The binder covered a surface of loops on a bacterial reactive intermediate/imine deaminase, where exposed backbone and glycines lay among isoleucines, a phenylalanine and a lysine. All structures and binding effects described here were predicted by computation, and none was measured experimentally.

Target sequence: MEEKHAFQTDKAAITGGPYSQAIIHNGLIYTSGQGAIDPKTNQISLGTIEEESKLAMENLRIILEEAGSSLDKVLKVTVYLIDMREYGRFNEVYKKFFEKNPPARTCVQAAKLPFGARVEIDVIACV

Starting binder, a 123-residue nanobody: EVQLVESGGGLVQPGRSLTLSCAASGFDFSSYVMGWYRQAPGKQRELVAAIWDLITAYADSVKGRFTISRDNAKNSIYLQMNSLRPEDTALYYCAKLSDFTLDDSDDDEDDYWGQGTQVTVSS

Co-folded model of the target and the binder:
């Protein structure tokens, strides 16, 4: 039985908490939730839904590419929004990252998100 | 019992530096967001800096001048304060935060605070 592998890159946000940035197993990569953390400084960078969504997606893209994957290999996206009234504005940013054959997606409103973020996103992708 | 003991405050001239320390005990230190807050006379307590493992946050008024750090082996957090200004004068509190949202709302009843260390920046 193939053991799972923790994957980490310091080019994306690194939390250091009791969880992996991503796990690779059987040709799939499972990321932790990514949010509004500037990957260059590793500091929380809260802002508009547009700004935070861009940061979350950029962190995901970096993690996938450093692992030998890419956004076009994403199978499933899970989105947590603090305020569903921002769904359309989130979508305007989100769609720029997935042009052809976009992945399956779940989007829900959360009661709270870490650090007071407006959005948190995780993905499962082929490696 | 949760205990947070601040030290390192004092009277300094503008432009100088201070380092604050907070020794923590009574809880699993590495599992919590720790922070520095400050309260000037007649003002509300405000966040200065917070740290969760490797992620940090800073108030805009201190970015580039203050640095928070933590040492899990010593159960301590620190605040390096450079280029101090008179408006930095305040009582500085170490905090154990139970809520990872970093706001100072009504649901912070489970937060713990030290007694504070005074920083006075004056000519």
């Amino acid at each position: 039985m193939e053991e799972k592998h923790a994957f980490q890159t310091d080019k994306a946000a690194i939390t250091g908490g009791p969880y992996s940035q991503a796990i690779i197993h059987n040709g799939l990569i499972y990321t932790s939730g990514q949010g509004a953390i500037d990957p260059k400084t590793n500091q929380i960078s809260l802002g508009t839904i547009e700004e935070e969504s861009k940061l979350a997606m950029e962190n995901l893209r970096i993690i996938l590419e450093e692992a030998g994957s890419s956004l076009d290999k994403v199978l499933k996206v899970t989105v947590y929004l603090i305020d569903m009234r921002e769904y359309g504005r989130f979508n305007e940013v989100y769609k720029k990252f997935f042009e052809k054959n976009p992945p399956a997606r779940t989007c829900v409103q959360a009661a709270k998100l870490p650090f007071g973020a407006r959005v948190e996103i995780d993905v499962i992708a082929c490696v | 019992e949760v205990q947070l003991v601040e030290s390192g405050g004092g009277l300094v001239q503008p432009g100088r530096s201070l380092t604050l320390s907070c020794a923590a005990s009574g809880f699993d230190f590495s599992s919590y967001v720790m922070g520095w807050y400050r309260q000037a006379p007649g003002k509300q307590r405000e966040l200065v800096a917070a740290i969760w493992d490797l992620i940090t946050a800073y108030a805009d008024s201190v970015k580039g001048r203050f640095t928070i750090s933590r040492d899990n082996a010593k159960n301590s957090i620190y605040l390096q304060m450079n280029s101090l200004r008179p408006e930095d004068t305040a009582l500085y509190y170490c905090a154990k935060l139970s809520d990872f949202t970093l706001d100072d709302s009504d649901d912070d009843e489970d937060d713990y605070w030290g007694q504070g260390t005074q920083v006075t920046v004056s000519s």

Residues are numbered sequentially along each chain, not by an antibody scheme, and all mutations were in the binder. Initially, its CDR2 loop lay against target Ile14–Gly16, Ile37, Asn42–Ile44 and Phe115, while CDR3 met target Lys112 and Phe115. Each trial was compared with the parent sequence, the best design up to that point, and its mutations were kept only if it outperformed that parent.

## Trial 1

Leu54→His, Asp99→Glu, Phe100→Trp and Thr101→Tyr were together predicted to impair binding. In the parent sequence, Leu54 rested against target Ile14–Gly16 and Asp99 formed a salt bridge with target Lys112. The mutant could not be placed reliably on the target, so the loss could not be traced to one residue.

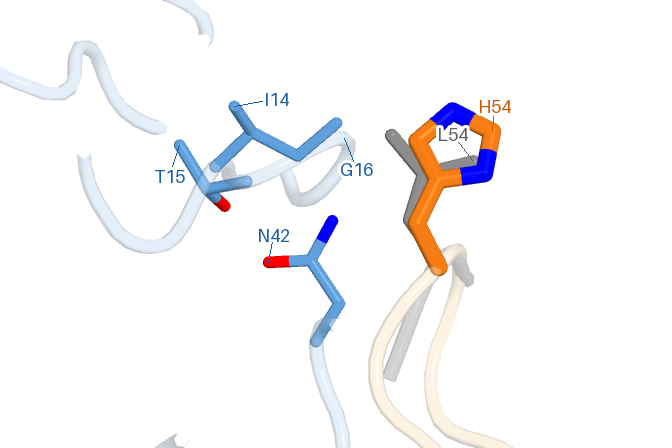
Leu54→His beside target Ile14, Thr15, Gly16 and Asn42, with the old side chain gray, the new one orange and target residues blue. These views use one predicted model apiece and draw its polar contacts as dashes; the text goes by what most predictions agree on, which may be fewer bonds.

## Trial 2

Asp99→Ser with Thr101→His was predicted to diminish binding. Both original residues had engaged target Lys112, and serine lacks the charge needed for a salt bridge. Any explanation remained tentative because the modelled complex was uncertain.

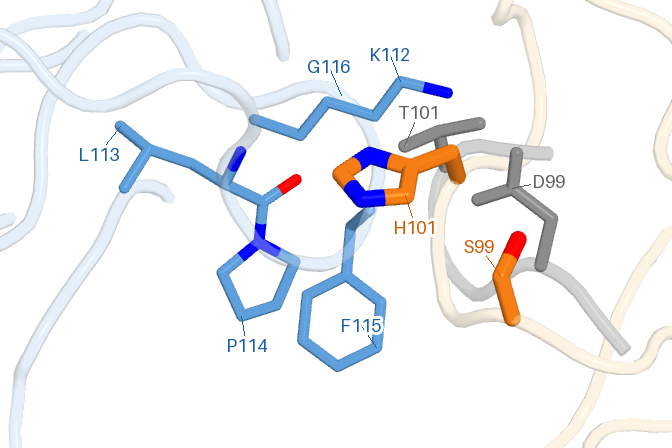
Thr101→His and Asp99→Ser near target Lys112–Gly116.

## Trial 3

The combination of Leu54→Asp, Ile55→Ser, Tyr58→Thr and Thr101→Asn was predicted to impair binding. Ile55 had sat among target Thr15, Ile37, Ile44 and Phe115. Small polar side chains plausibly suited this largely hydrophobic patch poorly, although no dependable structure emerged to show it.

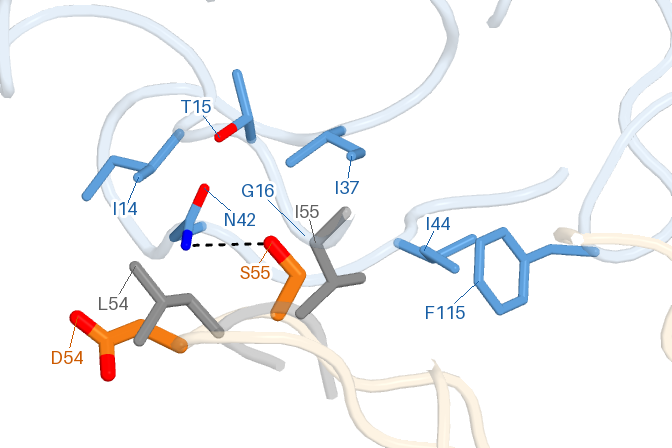
Ile55→Ser and Leu54→Asp with target Ile14–Gly16, Ile37, Ile44 and Phe115.

## Trial 4

Pairing Leu54→Asp with Ile55→Phe was predicted to diminish binding, and the binder's position became uncertain. A charge beside target Ile14 may have been costly, or the aromatic ring may have crowded target Ile37 and Ile44.

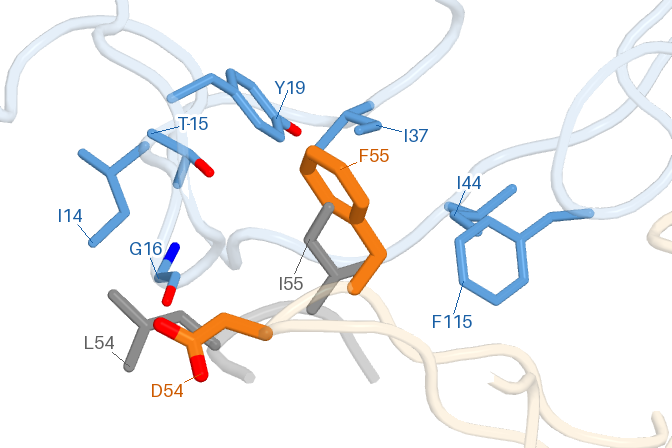
Ile55→Phe and Leu54→Asp with target Ile14–Gly16, Tyr19, Ile37, Ile44 and Phe115.

## Trial 5

Ala57→Gly and Phe100→Ser left predicted binding about the same. Gly57 only grazed target Ile44, which binder Trp52 now contacted. Ser100 preserved the hydrogen bond to target Phe115, a link between backbones that needed no aromatic side chain.

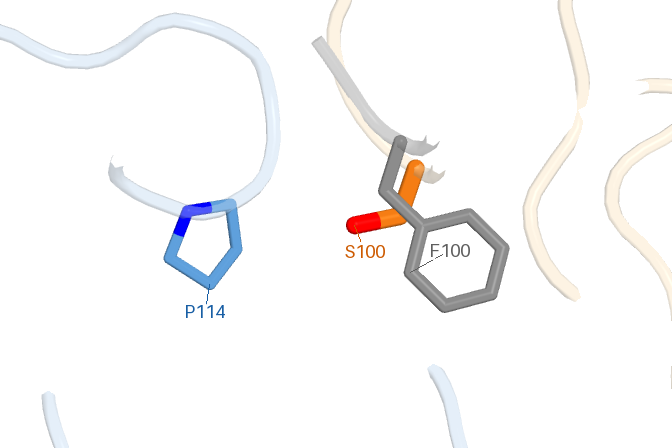
Phe100→Ser beside target Pro114.

## Trial 6

Leu54→Phe and Ile55→Leu were predicted to impair binding. The original packing around target Ile14, Ile37 and Ile44 gave way to no clear binding arrangement. Since both replacements were hydrophobic, shape seemed to matter at one or both positions.

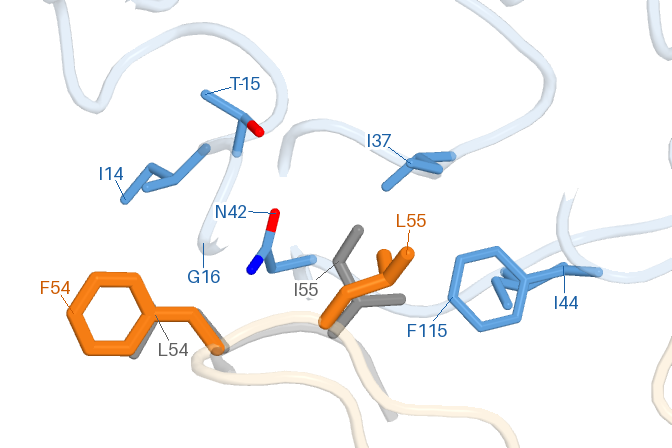
Ile55→Leu and Leu54→Phe with target Ile14–Gly16, Ile37, Ile44 and Phe115.

## Trial 7

With Asp53→Thr and Phe100→Leu, predicted binding was essentially unchanged. Thr53 lay against target Gly16 as aspartate had, while Leu100 made no persistent contact. The salt bridge from Asp99 to target Lys112 also disappeared, suggesting that it was dispensable.

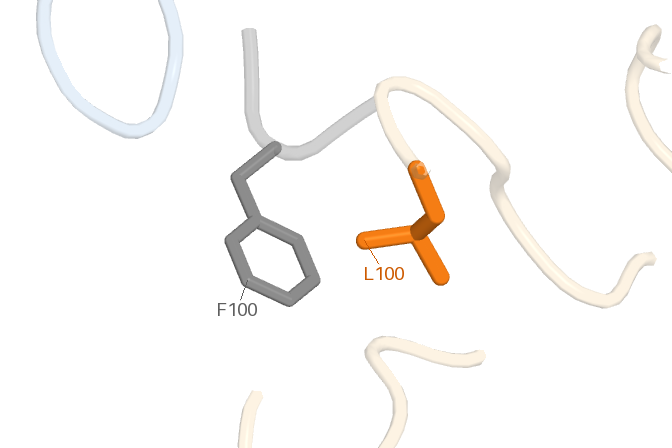
Phe100→Leu, with the old binder superimposed on the new pose and no target residue near enough to draw.

## Trial 8

Leu54→Arg with Asp99→Ser made little difference to predicted binding. Arg54 retained only the contact with target Ile14, and Ser99 did not engage target Lys112. Binder Trp52 may have compensated by settling against target Gly16 and Gly17 and hydrogen bonding to the backbone of the former.

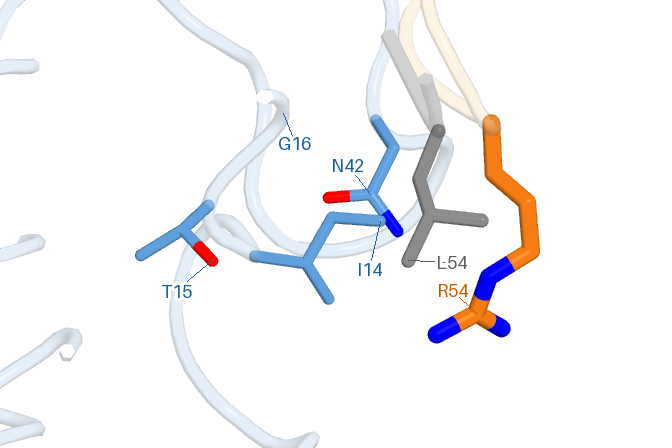
Leu54→Arg near target Ile14–Gly16 and Asn42.

## Trial 9

Together, Asp53→Leu, Ile55→Thr, Thr56→His and Asp99→Trp were predicted to diminish binding. No trustworthy complex was obtained. As in trials 3, 4 and 6, the setback accompanied removal of Ile55 from its hydrophobic patch, though that residue was never mutated alone.

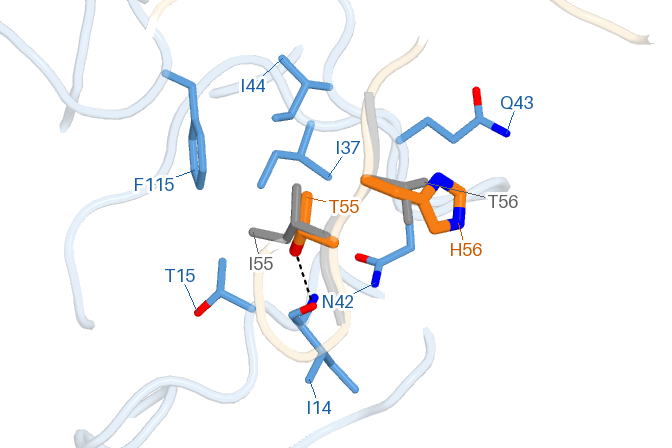
Ile55→Thr and Thr56→His with target Ile14, Thr15, Ile37, Asn42–Ile44 and Phe115.

## Trial 10

Asp53→Asn and Phe100→Leu were predicted to improve binding, and both entered the parent sequence. Asn53 added a hydrogen bond to the backbone of target Thr15. Leu100 nestled against target Pro114 and Phe115 while keeping its backbone bond, and binder Trp52 gained the glycine contacts seen in trial 8.

This design differed from that of trial 7 only at position 53, so asparagine outperformed threonine, probably because its amide could reach and donate a hydrogen bond to a backbone carbonyl.

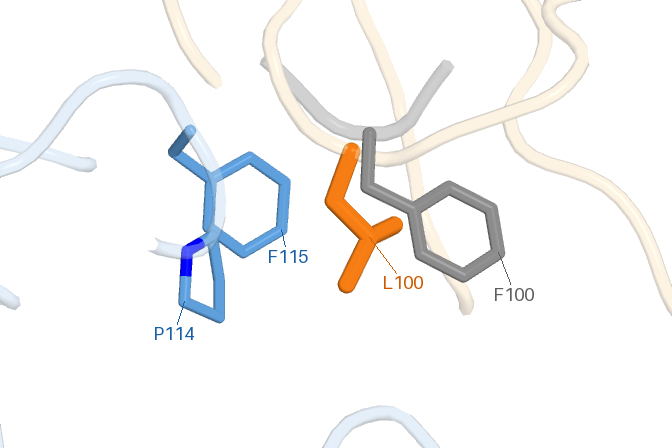
Phe100→Leu beside target Pro114 and Phe115.

## Trial 11

Ala57→Met and Thr101→Tyr were predicted to boost binding and were carried forward. Met57 kept the contact with target Ile44 and reached target Phe115, while Tyr101 touched target Gly116 as well as Lys112. The larger side chains presumably covered more surface, but their contributions were not separated.

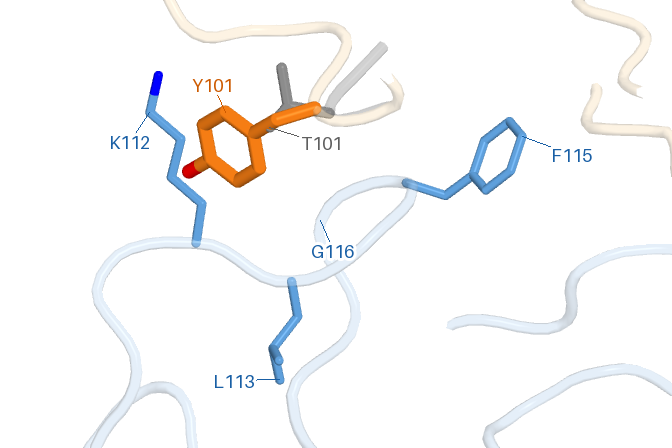
Thr101→Tyr with target Lys112, Leu113, Phe115 and Gly116.

## Trial 12

Introducing Ala50→Trp, Trp52→Leu, Leu100→Tyr and Tyr101→Ser was predicted to impair binding. Leu52, lacking the broad indole ring and its NH, lost the hydrogen bond and packing at target Gly16, along with contacts to target Gly17 and Tyr19. Tyr100 kept only its backbone bond, Ser101 no longer reached target Gly116, and Trp50 added no lasting contact. The thinner interface probably accounted for the result.

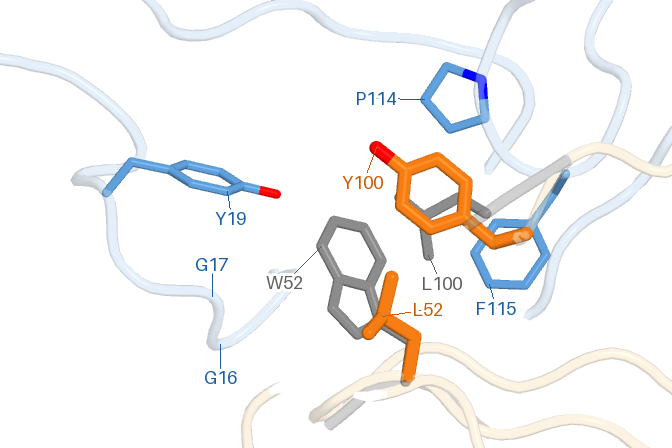
Trp52→Leu and Leu100→Tyr with target Gly16, Gly17, Tyr19, Pro114 and Phe115.

## Trial 13

Ala50→Val, Leu54→Arg, Leu102→Phe and Ser105→Phe were jointly predicted to improve binding, giving a new parent sequence. Arg54 and Phe102 kept their predecessors' partners, target Ile14 and Phe115 respectively. Val50 and Phe105 made no consistent contact, and Met57 lost touch with target Phe115. Aromatic packing by Phe102 may have helped, but the contacts did not clearly explain the gain.

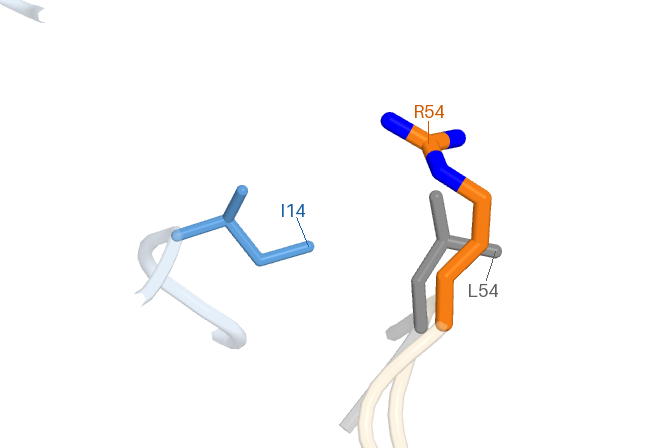
Leu54→Arg beside target Ile14.

## Trial 14

Asn53→Ser, Thr56→Arg, Met57→Leu and Tyr58→Ile were predicted to diminish binding sharply. Ser53 lost the hydrogen bond to target Thr15, Leu57 lacked methionine's contact with target Leu46, and Ile58 scarcely reached target Gln43. Arg56 preserved the backbone bonds to target Asn42 and Ile44 and added a bond to target Thr41, apparently too little to offset three shortened side chains.

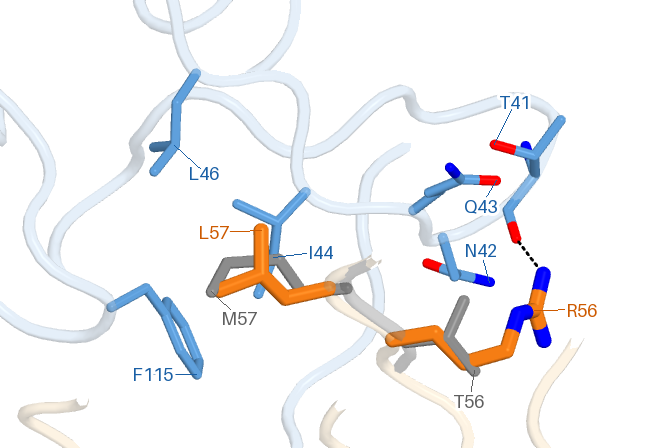
Thr56→Arg and Met57→Leu with target Thr41–Ile44, Leu46 and Phe115.

## Trial 15

Ser98→Pro with Asp103→Thr was predicted to boost binding, and both were retained. Neither position held a stable target contact before or after, so contacts offered no explanation. Proline may have stiffened CDR3, or removing a charge may have eased repulsion within that acidic loop.

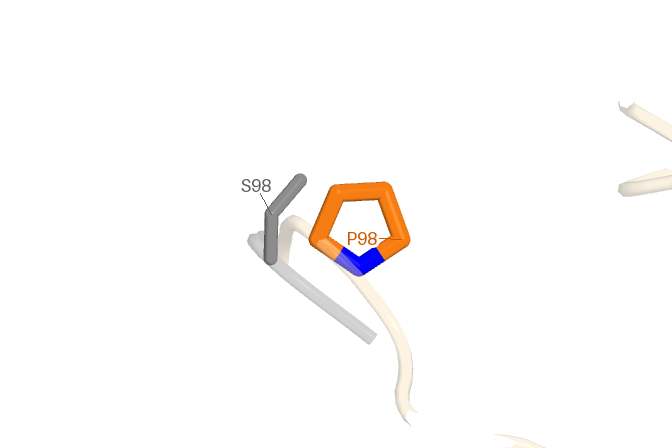
Ser98→Pro, with no target residue near enough to draw.

## Trial 16

Phe102→Ile and Asp111→Asn were predicted to impair binding. Ile102 still met target Phe115, which binder Val50 and Met57 now also touched, and position 111 remained without a regular partner. The added contacts may not have made up for the lost aromatic ring.

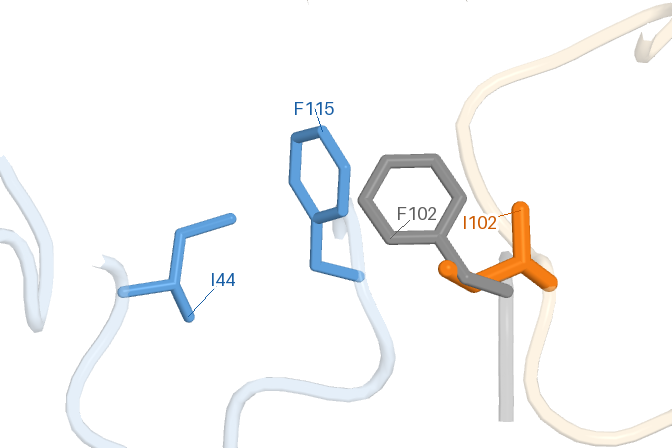
Phe102→Ile near target Ile44 and Phe115.

## Trial 17

Phe102→Ile, this time with Asp104→Glu, was predicted to diminish binding. Ile102 and Val50 touched target Phe115, while position 104 stayed out of steady contact. The mutation shared with trial 16 was the likeliest cause, suggesting a preference for a ring at position 102.

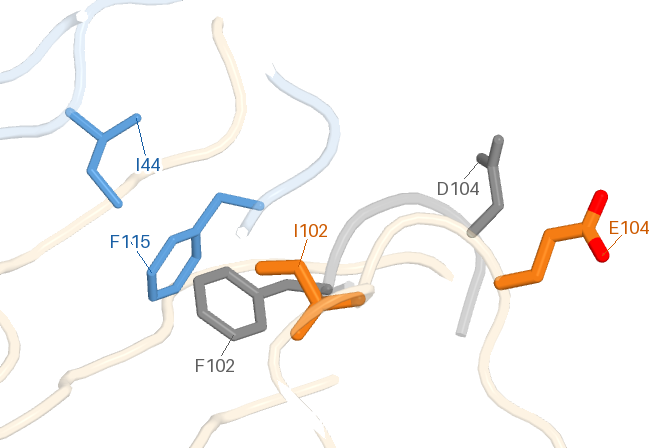
Phe102→Ile and Asp104→Glu with target Ile44 and Phe115.

## The resulting design

The best design came from trial 15. It carried Ala50→Val, Asp53→Asn, Leu54→Arg, Ala57→Met, Ser98→Pro, Phe100→Leu, Thr101→Tyr, Leu102→Phe, Asp103→Thr and Ser105→Phe. It was predicted to bind far better than the starting nanobody, with moderate confidence in the modelled interface.

Final sequence: EVQLVESGGGLVQPGRSLTLSCAASGFDFSSYVMGWYRQAPGKQRELVAVIWNRITMYADSVKGRFTISRDNAKNSIYLQMNSLRPEDTALYYCAKLPDLYFTDFDDDEDDYWGQGTQVTVSS

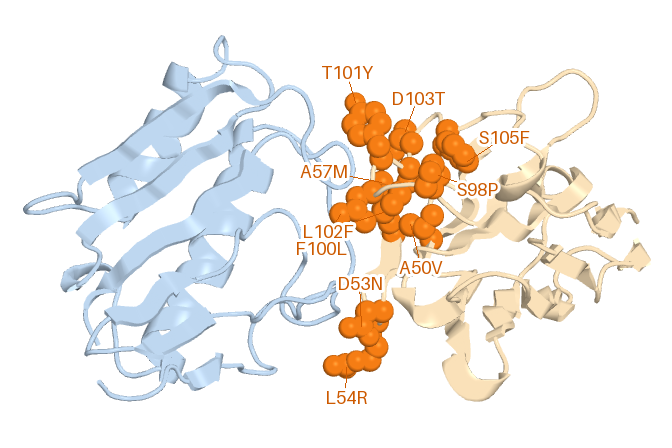
The final complex, with the target pale blue, the binder pale orange and side chains that differ from the start as orange spheres.

In the binder's CDR2, the predictions favored tryptophan at 52 to cover target Gly16 and Gly17, asparagine at 53 to bond to the backbone of target Thr15, and isoleucine at 55 among target Ile14, Ile37 and Ile44. Position 54 accepted leucine or arginine against target Ile14, and position 56 contributed backbone hydrogen bonds. Methionine at 57 and tyrosine at 58 supplied the reach to cover target Gln43, Ile44 and Leu46.

In CDR3, they favored leucine at 100 and aromatic residues at 101 and 102 around target Lys112–Gly116, together with the Pro98 and Thr103 pair. The salt bridge to target Lys112 appeared unnecessary. The changes to avoid, all inferred from combined mutations, were replacing Ile55, placing aspartate at 54, and shortening the side chains at 52, 53, 57, 58, 101 or 102.